Interviewer: What surface does this binder cover?

Designer: A patch on a flavin reductase family protein from Salinibacter, made of a short helix, neighboring strands and nearby loops. The structures and binding effects we discuss are all computed predictions, not measurements.

Interviewer: The target sequence is: MPTGPSIAGEDLRSVMQRVPSPVTVVTAAGRSEARGATIGSLTSVSLDPPLVSFNVEKDSQMHAVLAAASHFAVHLLSDRQSELCQHFAVPDQSGPDQLAAVTYHTDTHGTLILKAAPAVLQCHWHEAFAAGDHDIVVGRVTQLEGRDEARPLLYYDQDYRSVSAPADSHPTG

The starting design, a 70-residue minibinder, is: DFDELLDALFDELGEALDSKEAMEYRSKFRREADDEEELRKAIGEIDDPEAVERLQEAVDEYVEERAADQ

This is the structural model for those sequences.
């Protein structure tokens, strides 16, 4: 067993599988390519100003598009949309091929908005921070579309999940 | 205005450099430049002469269009 001062990344991944995460699709359009990517790291960062963040791998096609775009959109998916999530997670697919299979419109900044999404956060790029093999990308939310009460799609224990009954918020007695 | 100049420059930066470098320089410009003069200084610090030339020309074109609009 290695005795070094740090853990292996695969051990971290194994433990993190016990942490449920939201499933989103982030879309952006640069001059040369538009595409989406499935992202499982959405976080609320600030309410004033209204900021969200997500992590994007530096070697990914989505990183390249985000580096050439001033705007992007974060789509929250419902628990009926695991196929859409899987679609935007397929490796080595070009943006045009990827987008040919989905329905979308463009907003006033040219950002692609997926029609099927129950909620969309339209963002202006705010900041990015390098962190190991990813960048943490921060977006200022400028518009909200759809506040549908659809049940969210989660990723947990290597599978797509739905939520069920609320946890008991009060002890009996 | 300056924010519009930055957005235009960010789009050009993503085409001029690989995405890792582009993302680092977007963050640098955001932190270090509040006006055109500071922006040109920050651009000049890039260690890629062709990128520097391309980006300074993009700033020149934006400024010239703005001056012509009055």
């Amino acid at each position: 067993m290695p005795t070094g001062p740090s853990i292996a990344g695969e051990d971290l991944r194994s433990v993190m599988q016990r942490v449920p995460s939201p499933v989103t699709v982030v879309t952006a359009a640069g001059r040369s390519e538009a595409r989406g990517a499935t992202i499982g790291s959405l976080t609320s960062v600030s309410l004033d100003p209204p900021l969200v963040s997500f992590n994007v791998e530096k070697d990914s096609q989505m990183h390249a598009v985000l580096a050439a775009a001033s705007h992007f959109a974060v789509h929250l998916l419902s628990d009926r949309q695991s196929e859409l999530c899987q679609h935007f997670a397929v490796p080595d697919q070009s943006g045009p091929d990827q987008l040919a299979a989905v329905t979308y419109h463009t907003d006033t900044h040219g950002t692609l908005i997926l029609k099927a999404a129950p909620a969309v956060l339209q963002c202006h790029w705010h900041e990015a921070f390098a962190a190991g093999d990813h960048d943490i990308v921060v977006g200022r939310v400028t518009q909200l579309e759809g506040r549908d009460e659809a049940r969210p799609l989660l990723y947990y224990d290597q599978d797509y999940r739905s939520v069920s009954a609320p946890a008991d918020s009060h002890p009996t007695g | 205005d300056f924010d519009e100049l930055l957005d235009a420059l960010f789009d050009e930066l993503g085409e001029a450099l690989d995405s890792k470098e582009a993302m680092e320089y977007r963050s640098k410009f955001r932190r270090e430049a509040d006006d055109e003069e500071e922006l040109r200084k920050a651009i000049g610090e890039i260690d890629d002469p062709e990128a520097v030339e391309r980006l300074q020309e993009a700033v020149d074109e934006y400024v010239e269009e703005r001056a012509a609009d009055q």

Each design changes the template, the best so far. True or false: Glu15Leu, Arg26Val and Arg30Lys together would favor binding.

Designer: False; they are predicted to disfavor it strongly, leaving no reliable binding arrangement. In the template's first helix, Glu15 rests against target Arg31. In its second, Arg26 hydrogen-bonds to the backbone of target Leu66, Ala67 and Ala69 and lies against Trp125, which Arg30 grazes. Valine cannot make those bonds, but the blame can't be assigned to one change.

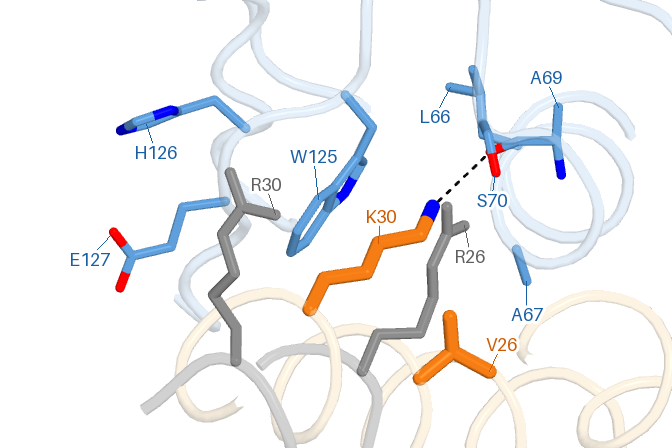
Arg30Lys and Arg26Val near target Leu66, Ala67 and Trp125, with old side chains gray, new ones orange and target residues blue. Throughout, dashed lines are the polar contacts of just the one model drawn; the discussion ignores those that don't recur across predictions.

Interviewer: Would Asp11Ala hurt how the binder sticks?

Designer: No, it's predicted to help. Asp11, in the first helix, hydrogen-bonds to target Ser70, while alanine only brushes target Arg31 and Ala68. Perhaps a small, uncharged side chain fits here well enough to outweigh the lost bond. This becomes the template.

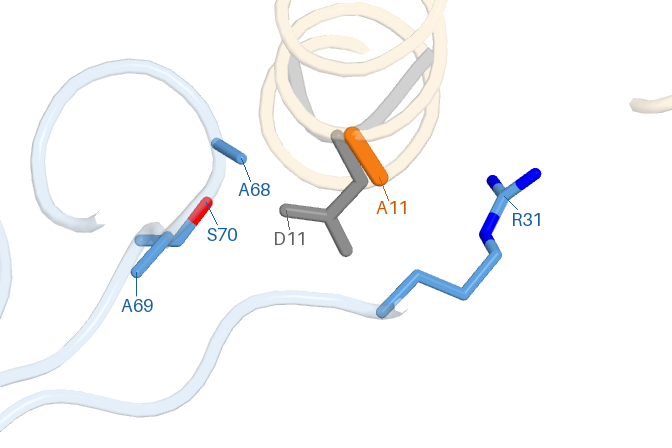
Asp11Ala with target Arg31, Ala68, Ala69 and Ser70.

Interviewer: Does Glu24Lys make it a better binder?

Designer: No, it's predicted to be about the same. Neither side chain at this second-helix position keeps contact with the target. A salt bridge appears between binder Arg31 and target Glu127 without evident benefit, and the template stays.

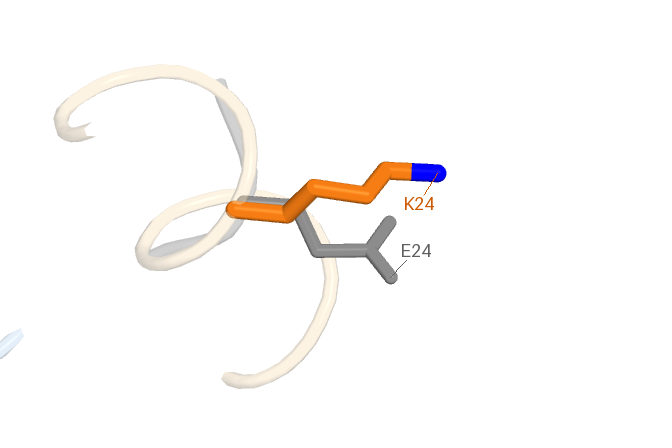
Glu24Lys, with no target residue close enough to draw.

Interviewer: Is Asp1Gly neutral for binding?

Designer: Yes, essentially neutral in the predictions. The binder's first residue has no lasting target contact either way. Binder Glu15 gains a hydrogen bond to target Ser32, but the change isn't kept.

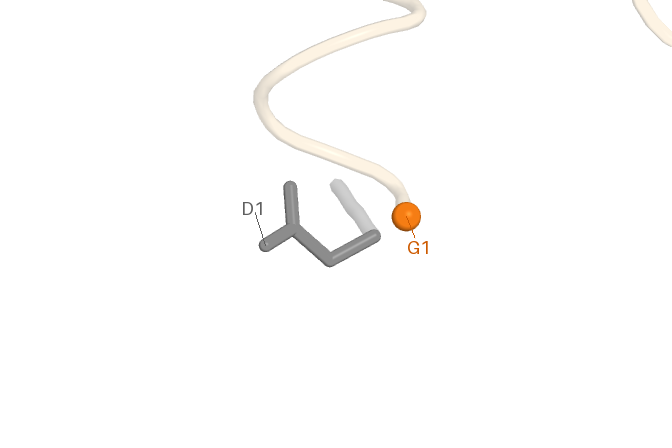
Asp1Gly, with no target residue near enough to show.

Interviewer: True or false: Asp7His, Glu15Pro and Arg30Tyr would favor binding.

Designer: False; predicted binding is far worse, with no dependable placement. In the template, Asp7 in the first helix hydrogen-bonds to target Ser70 and His124, Glu15 touches target Arg31, and Arg30 lies against target Trp125. Histidine could disturb those bonds and proline could distort the helix, though neither is tested alone.

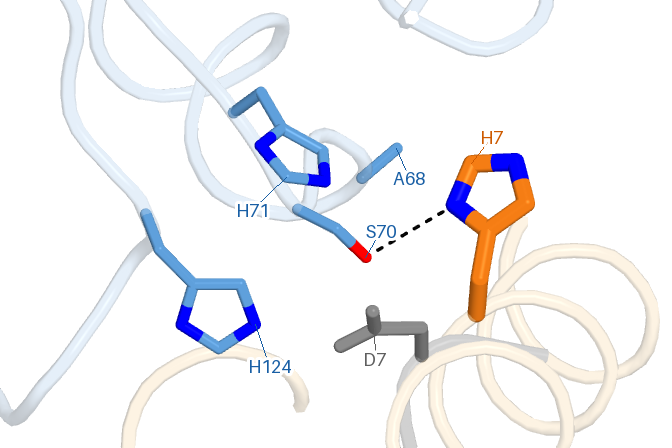
Asp7His with target Ala68, Ser70, His71 and His124.

Interviewer: Would Lys20Glu, Arg26Pro and Glu32Asp hurt?

Designer: Yes, they're predicted to hurt badly, and the binder finds no convincing position. All three sit in the second helix, where Glu32 has no stable target contact. Lys20 lies against target Lys58 and pairs with Asp59, which glutamate would repel. Proline removes Arg26's hydrogen-bonding side chain and may kink the helix. Either could contribute.

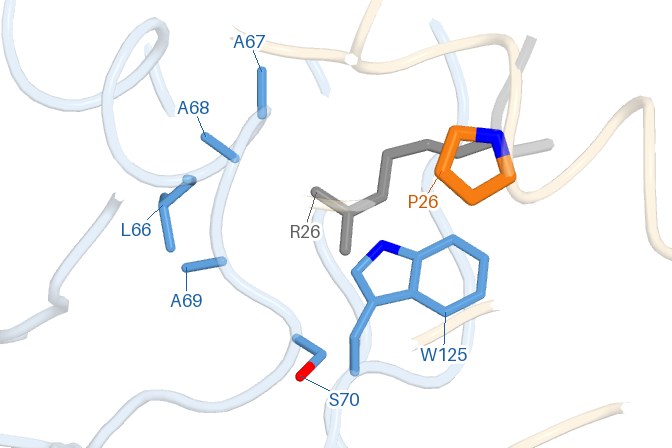
Arg26Pro with target Leu66 through Ser70 and Trp125.

Interviewer: Does Arg26Glu alone make a better binder?

Designer: No, a much worse one is predicted, with no trustworthy complex. Arginine donates hydrogen bonds to the target backbone at Leu66, Ala67 and Ala69, around the end of the short helix. Exposed carbonyl oxygens there would suit a donor and repel a carboxylate, which probably explains the loss.

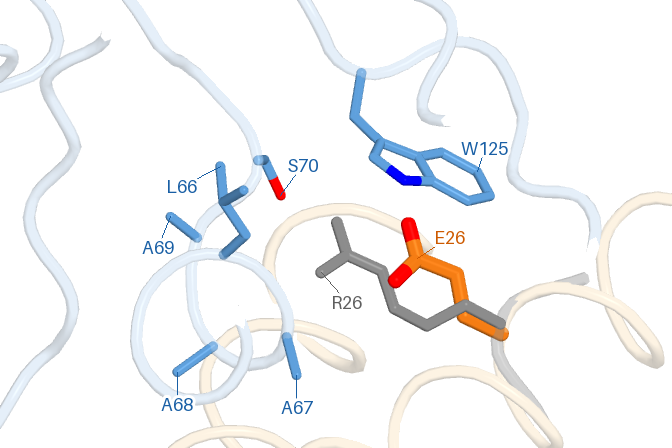
Arg26Glu laid onto the earlier design's pose, with target Leu66 through Ser70 and Trp125.

Interviewer: Are Phe10Pro, Gly14Ala and Arg26Asn neutral together?

Designer: No, they're predicted to be beneficial, and they make the new template. In the first helix, Phe10 lies against target Trp125, whereas proline sits on Ala68 and Ala69. Ala14 settles against target Ala68, which glycine only skims. Asn26 gives up arginine's backbone bonds but still touches Trp125.

Elsewhere, binder Met23 reaches Trp125, binder Arg31 pairs with target Glu127, and Asp7 trades its bond to target Ser70 for a backbone one. A closer fit may explain the gain, though no single change can claim it. Evidently arginine is dispensable at 26 in this setting.

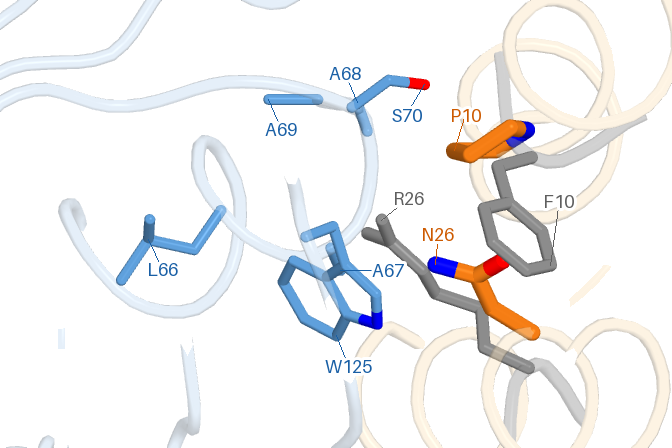
Arg26Asn and Phe10Pro with target Leu66 through Ser70 and Trp125.

Interviewer: True or false: Asp7Gln, Lys20Asp and Arg30Ile would favor binding.

Designer: False; the prediction is far worse and gives no credible fit. The changes replace Asp7's contacts with target Ser70 and His124, Lys20's with Lys58, and Arg30's with Trp125. Glutamine is longer than aspartate and uncharged, while branched isoleucine may lie less well along the tryptophan ring. Their effects can't be separated.

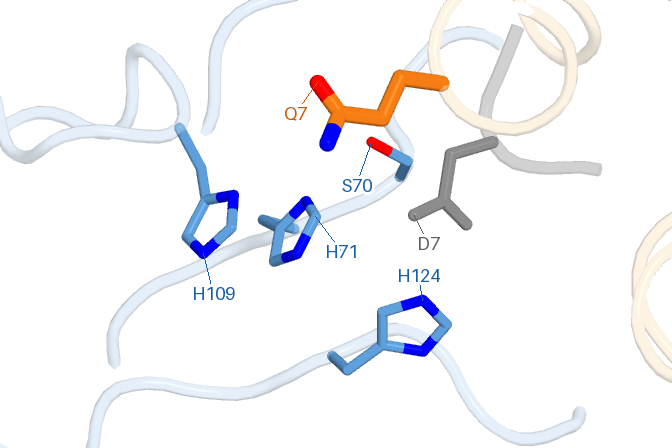
Asp7Gln with target Ser70, His71, His109 and His124.

Interviewer: Would Ala14Val, Asn26Thr and Arg30Glu hurt?

Designer: Yes, severely, by prediction; the binder has no clear seat. Ala14 sits against target Ala68, where valine may be too bulky. Asn26 and Arg30 both touch target Trp125. Threonine is less suited to a helix, and glutamate brings negative charge toward target Glu127. Any of these might matter.

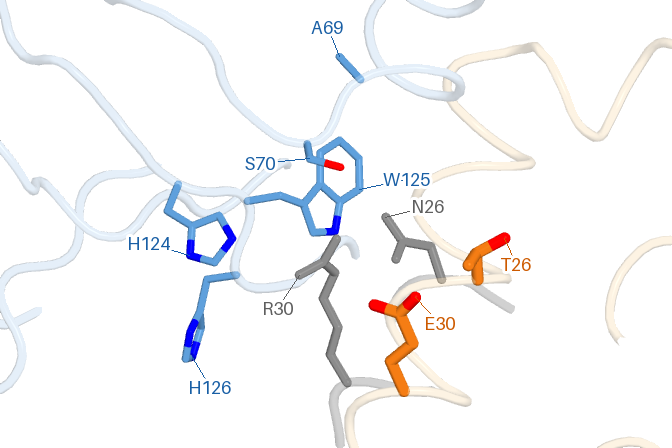
Arg30Glu and Asn26Thr laid onto the earlier design's pose, with target Ala69, Ser70, His124, Trp125 and His126.

Interviewer: Do Ala11Tyr, Glu12Lys and Arg30Pro make a better binder?

Designer: No, the modelled binder is far worse and can't be placed reliably. In the template, Ala11 rests on target Arg31, and Glu12 forms a salt bridge with it. Tyrosine may crowd that spot, and lysine turns attraction into repulsion. Proline at 30 could also disrupt the helix beside target Trp125.

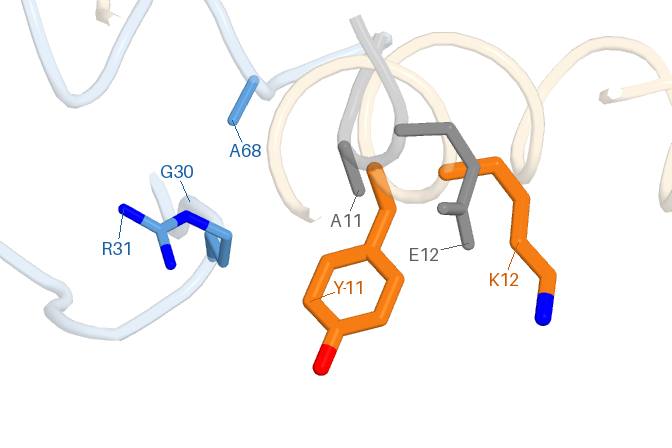
Ala11Tyr and Glu12Lys with target Gly30, Arg31 and Ala68.

Interviewer: Are Met23Gln, Ser27Asp and Arg31Phe neutral?

Designer: No, they're predicted to be very detrimental, with no well-defined complex. These run along the second helix. Met23 nestles among target His63, Leu66, Ala67, Trp125 and Ala128, a mostly nonpolar site that probably suits glutamine less. Ser27 hydrogen-bonds to the backbone of target Ala128, and aspartate would put like charge near Glu127. Phenylalanine also removes binder Arg31's salt bridge to that glutamate.

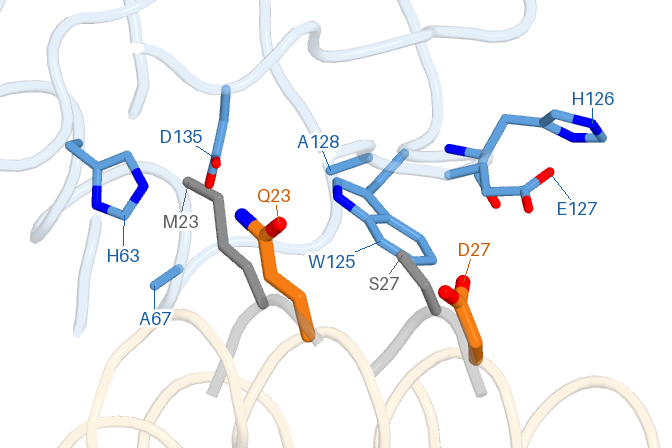
Met23Gln and Ser27Asp with target His63, Ala67, Trp125, Glu127, Ala128 and Asp135.

Interviewer: True or false: Ala8Tyr would favor binding.

Designer: False; predicted binding is about the same. Neither side chain at this first-helix position holds a target contact. Binder Ala11 gains a backbone-to-backbone hydrogen bond with target Ala68, while Asp7 loses its backbone bond to Ser70. The template stays.

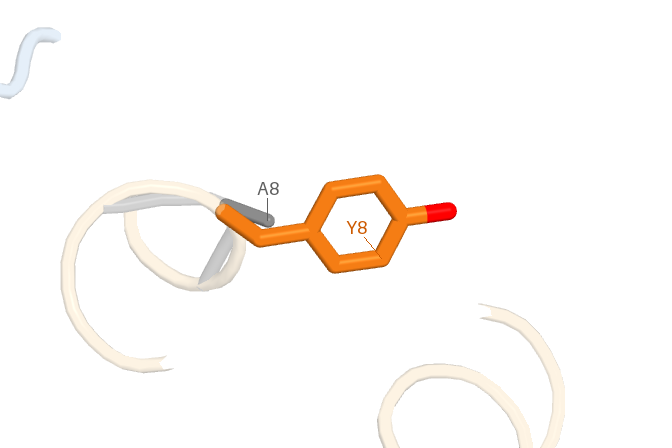
Ala8Tyr, with no target residue close enough to draw.

Interviewer: Would Lys20Gly, Gln56Leu and Arg66Glu hurt?

Designer: No, they should help, according to the predictions, and all three enter the template. Lys20 lies against target Lys58, whereas glycine just grazes His63 and Asp135. Removing a long, positive side chain beside another may ease the fit. Binder positions 56 and 66, in the fourth helix, have no steady target contact before or after, so the contacts don't settle which change helps.

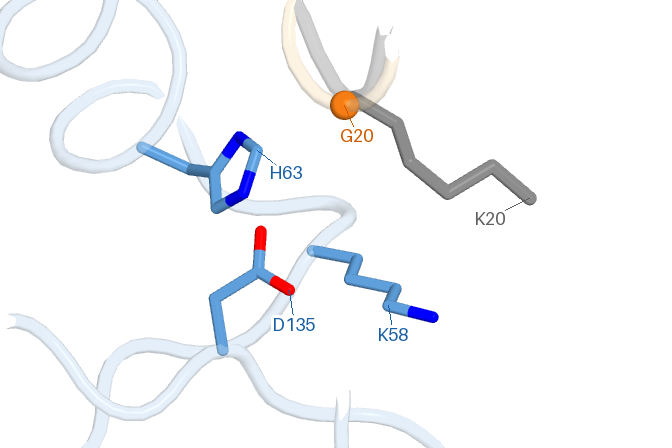
Lys20Gly with target Lys58, His63 and Asp135.

Interviewer: Do Ala11Asp, Glu15Gln and Met23Trp make a better binder?

Designer: No, a far worse one is expected, with no secure placement. The template's Met23 now also reaches target Asp135 and Val137, and rigid, bulky tryptophan may not fit there. Aspartate reverses the earlier favorable change at Ala11, which now touches target Arg31 and bonds backbone to backbone with Ala68. Glu15 only brushes that arginine, making it a less obvious suspect.

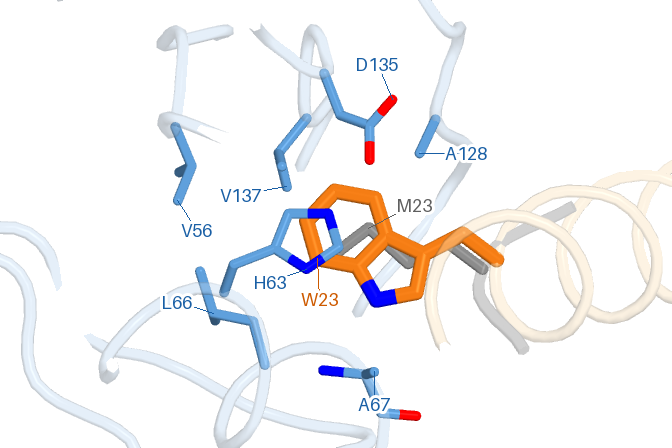
Met23Trp with target Val56, His63, Leu66, Ala67, Ala128, Asp135 and Val137.

Interviewer: Which design is best overall?

Designer: The one carrying Phe10Pro, Asp11Ala, Gly14Ala, Lys20Gly, Arg26Asn, Gln56Leu and Arg66Glu. Its predicted binding is far better than the starting design's, and its modelled interface is confident.

Its sequence is: DFDELLDALPAELAEALDSGEAMEYNSKFRREADDEEELRKAIGEIDDPEAVERLLEAVDEYVEEEAADQ

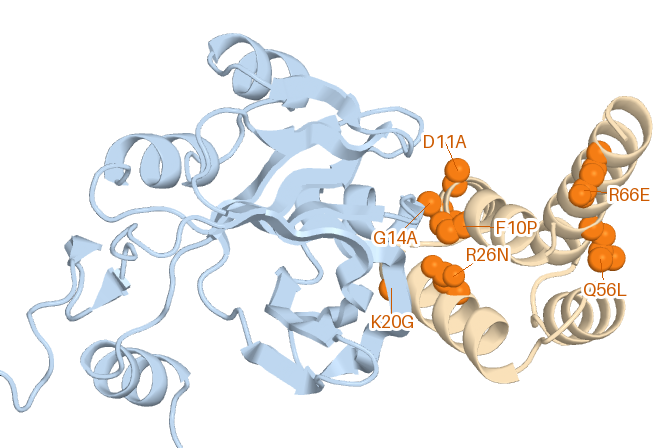
The whole final complex, with the target pale blue, the binder pale orange and side chains that differ from the start as orange spheres.

Interviewer: What does this target want from a binder?

Designer: The predictions favor compact side chains at binder positions 10, 11 and 14, against the target's Ala68 region. They favor flexible, nonpolar Met23 in the hollow around target Leu66, Ala67 and Val137, with Asn26, Ser27 and Arg30 against Trp125. Around that core, Asp7 hydrogen-bonds to target Ser70 and His124, Ser19 to His63, and Ser27 to Ala128's backbone. Binder Glu12 pairs with target Arg31, and binder Arg31 with target Glu127.

The clearest things to avoid are glutamate at 26 and aspartate at 11, each tested alone. Extra bulk at 11, 14 or 23, broken salt bridges and proline within the second helix also look unfavorable, though that evidence comes only from combined changes.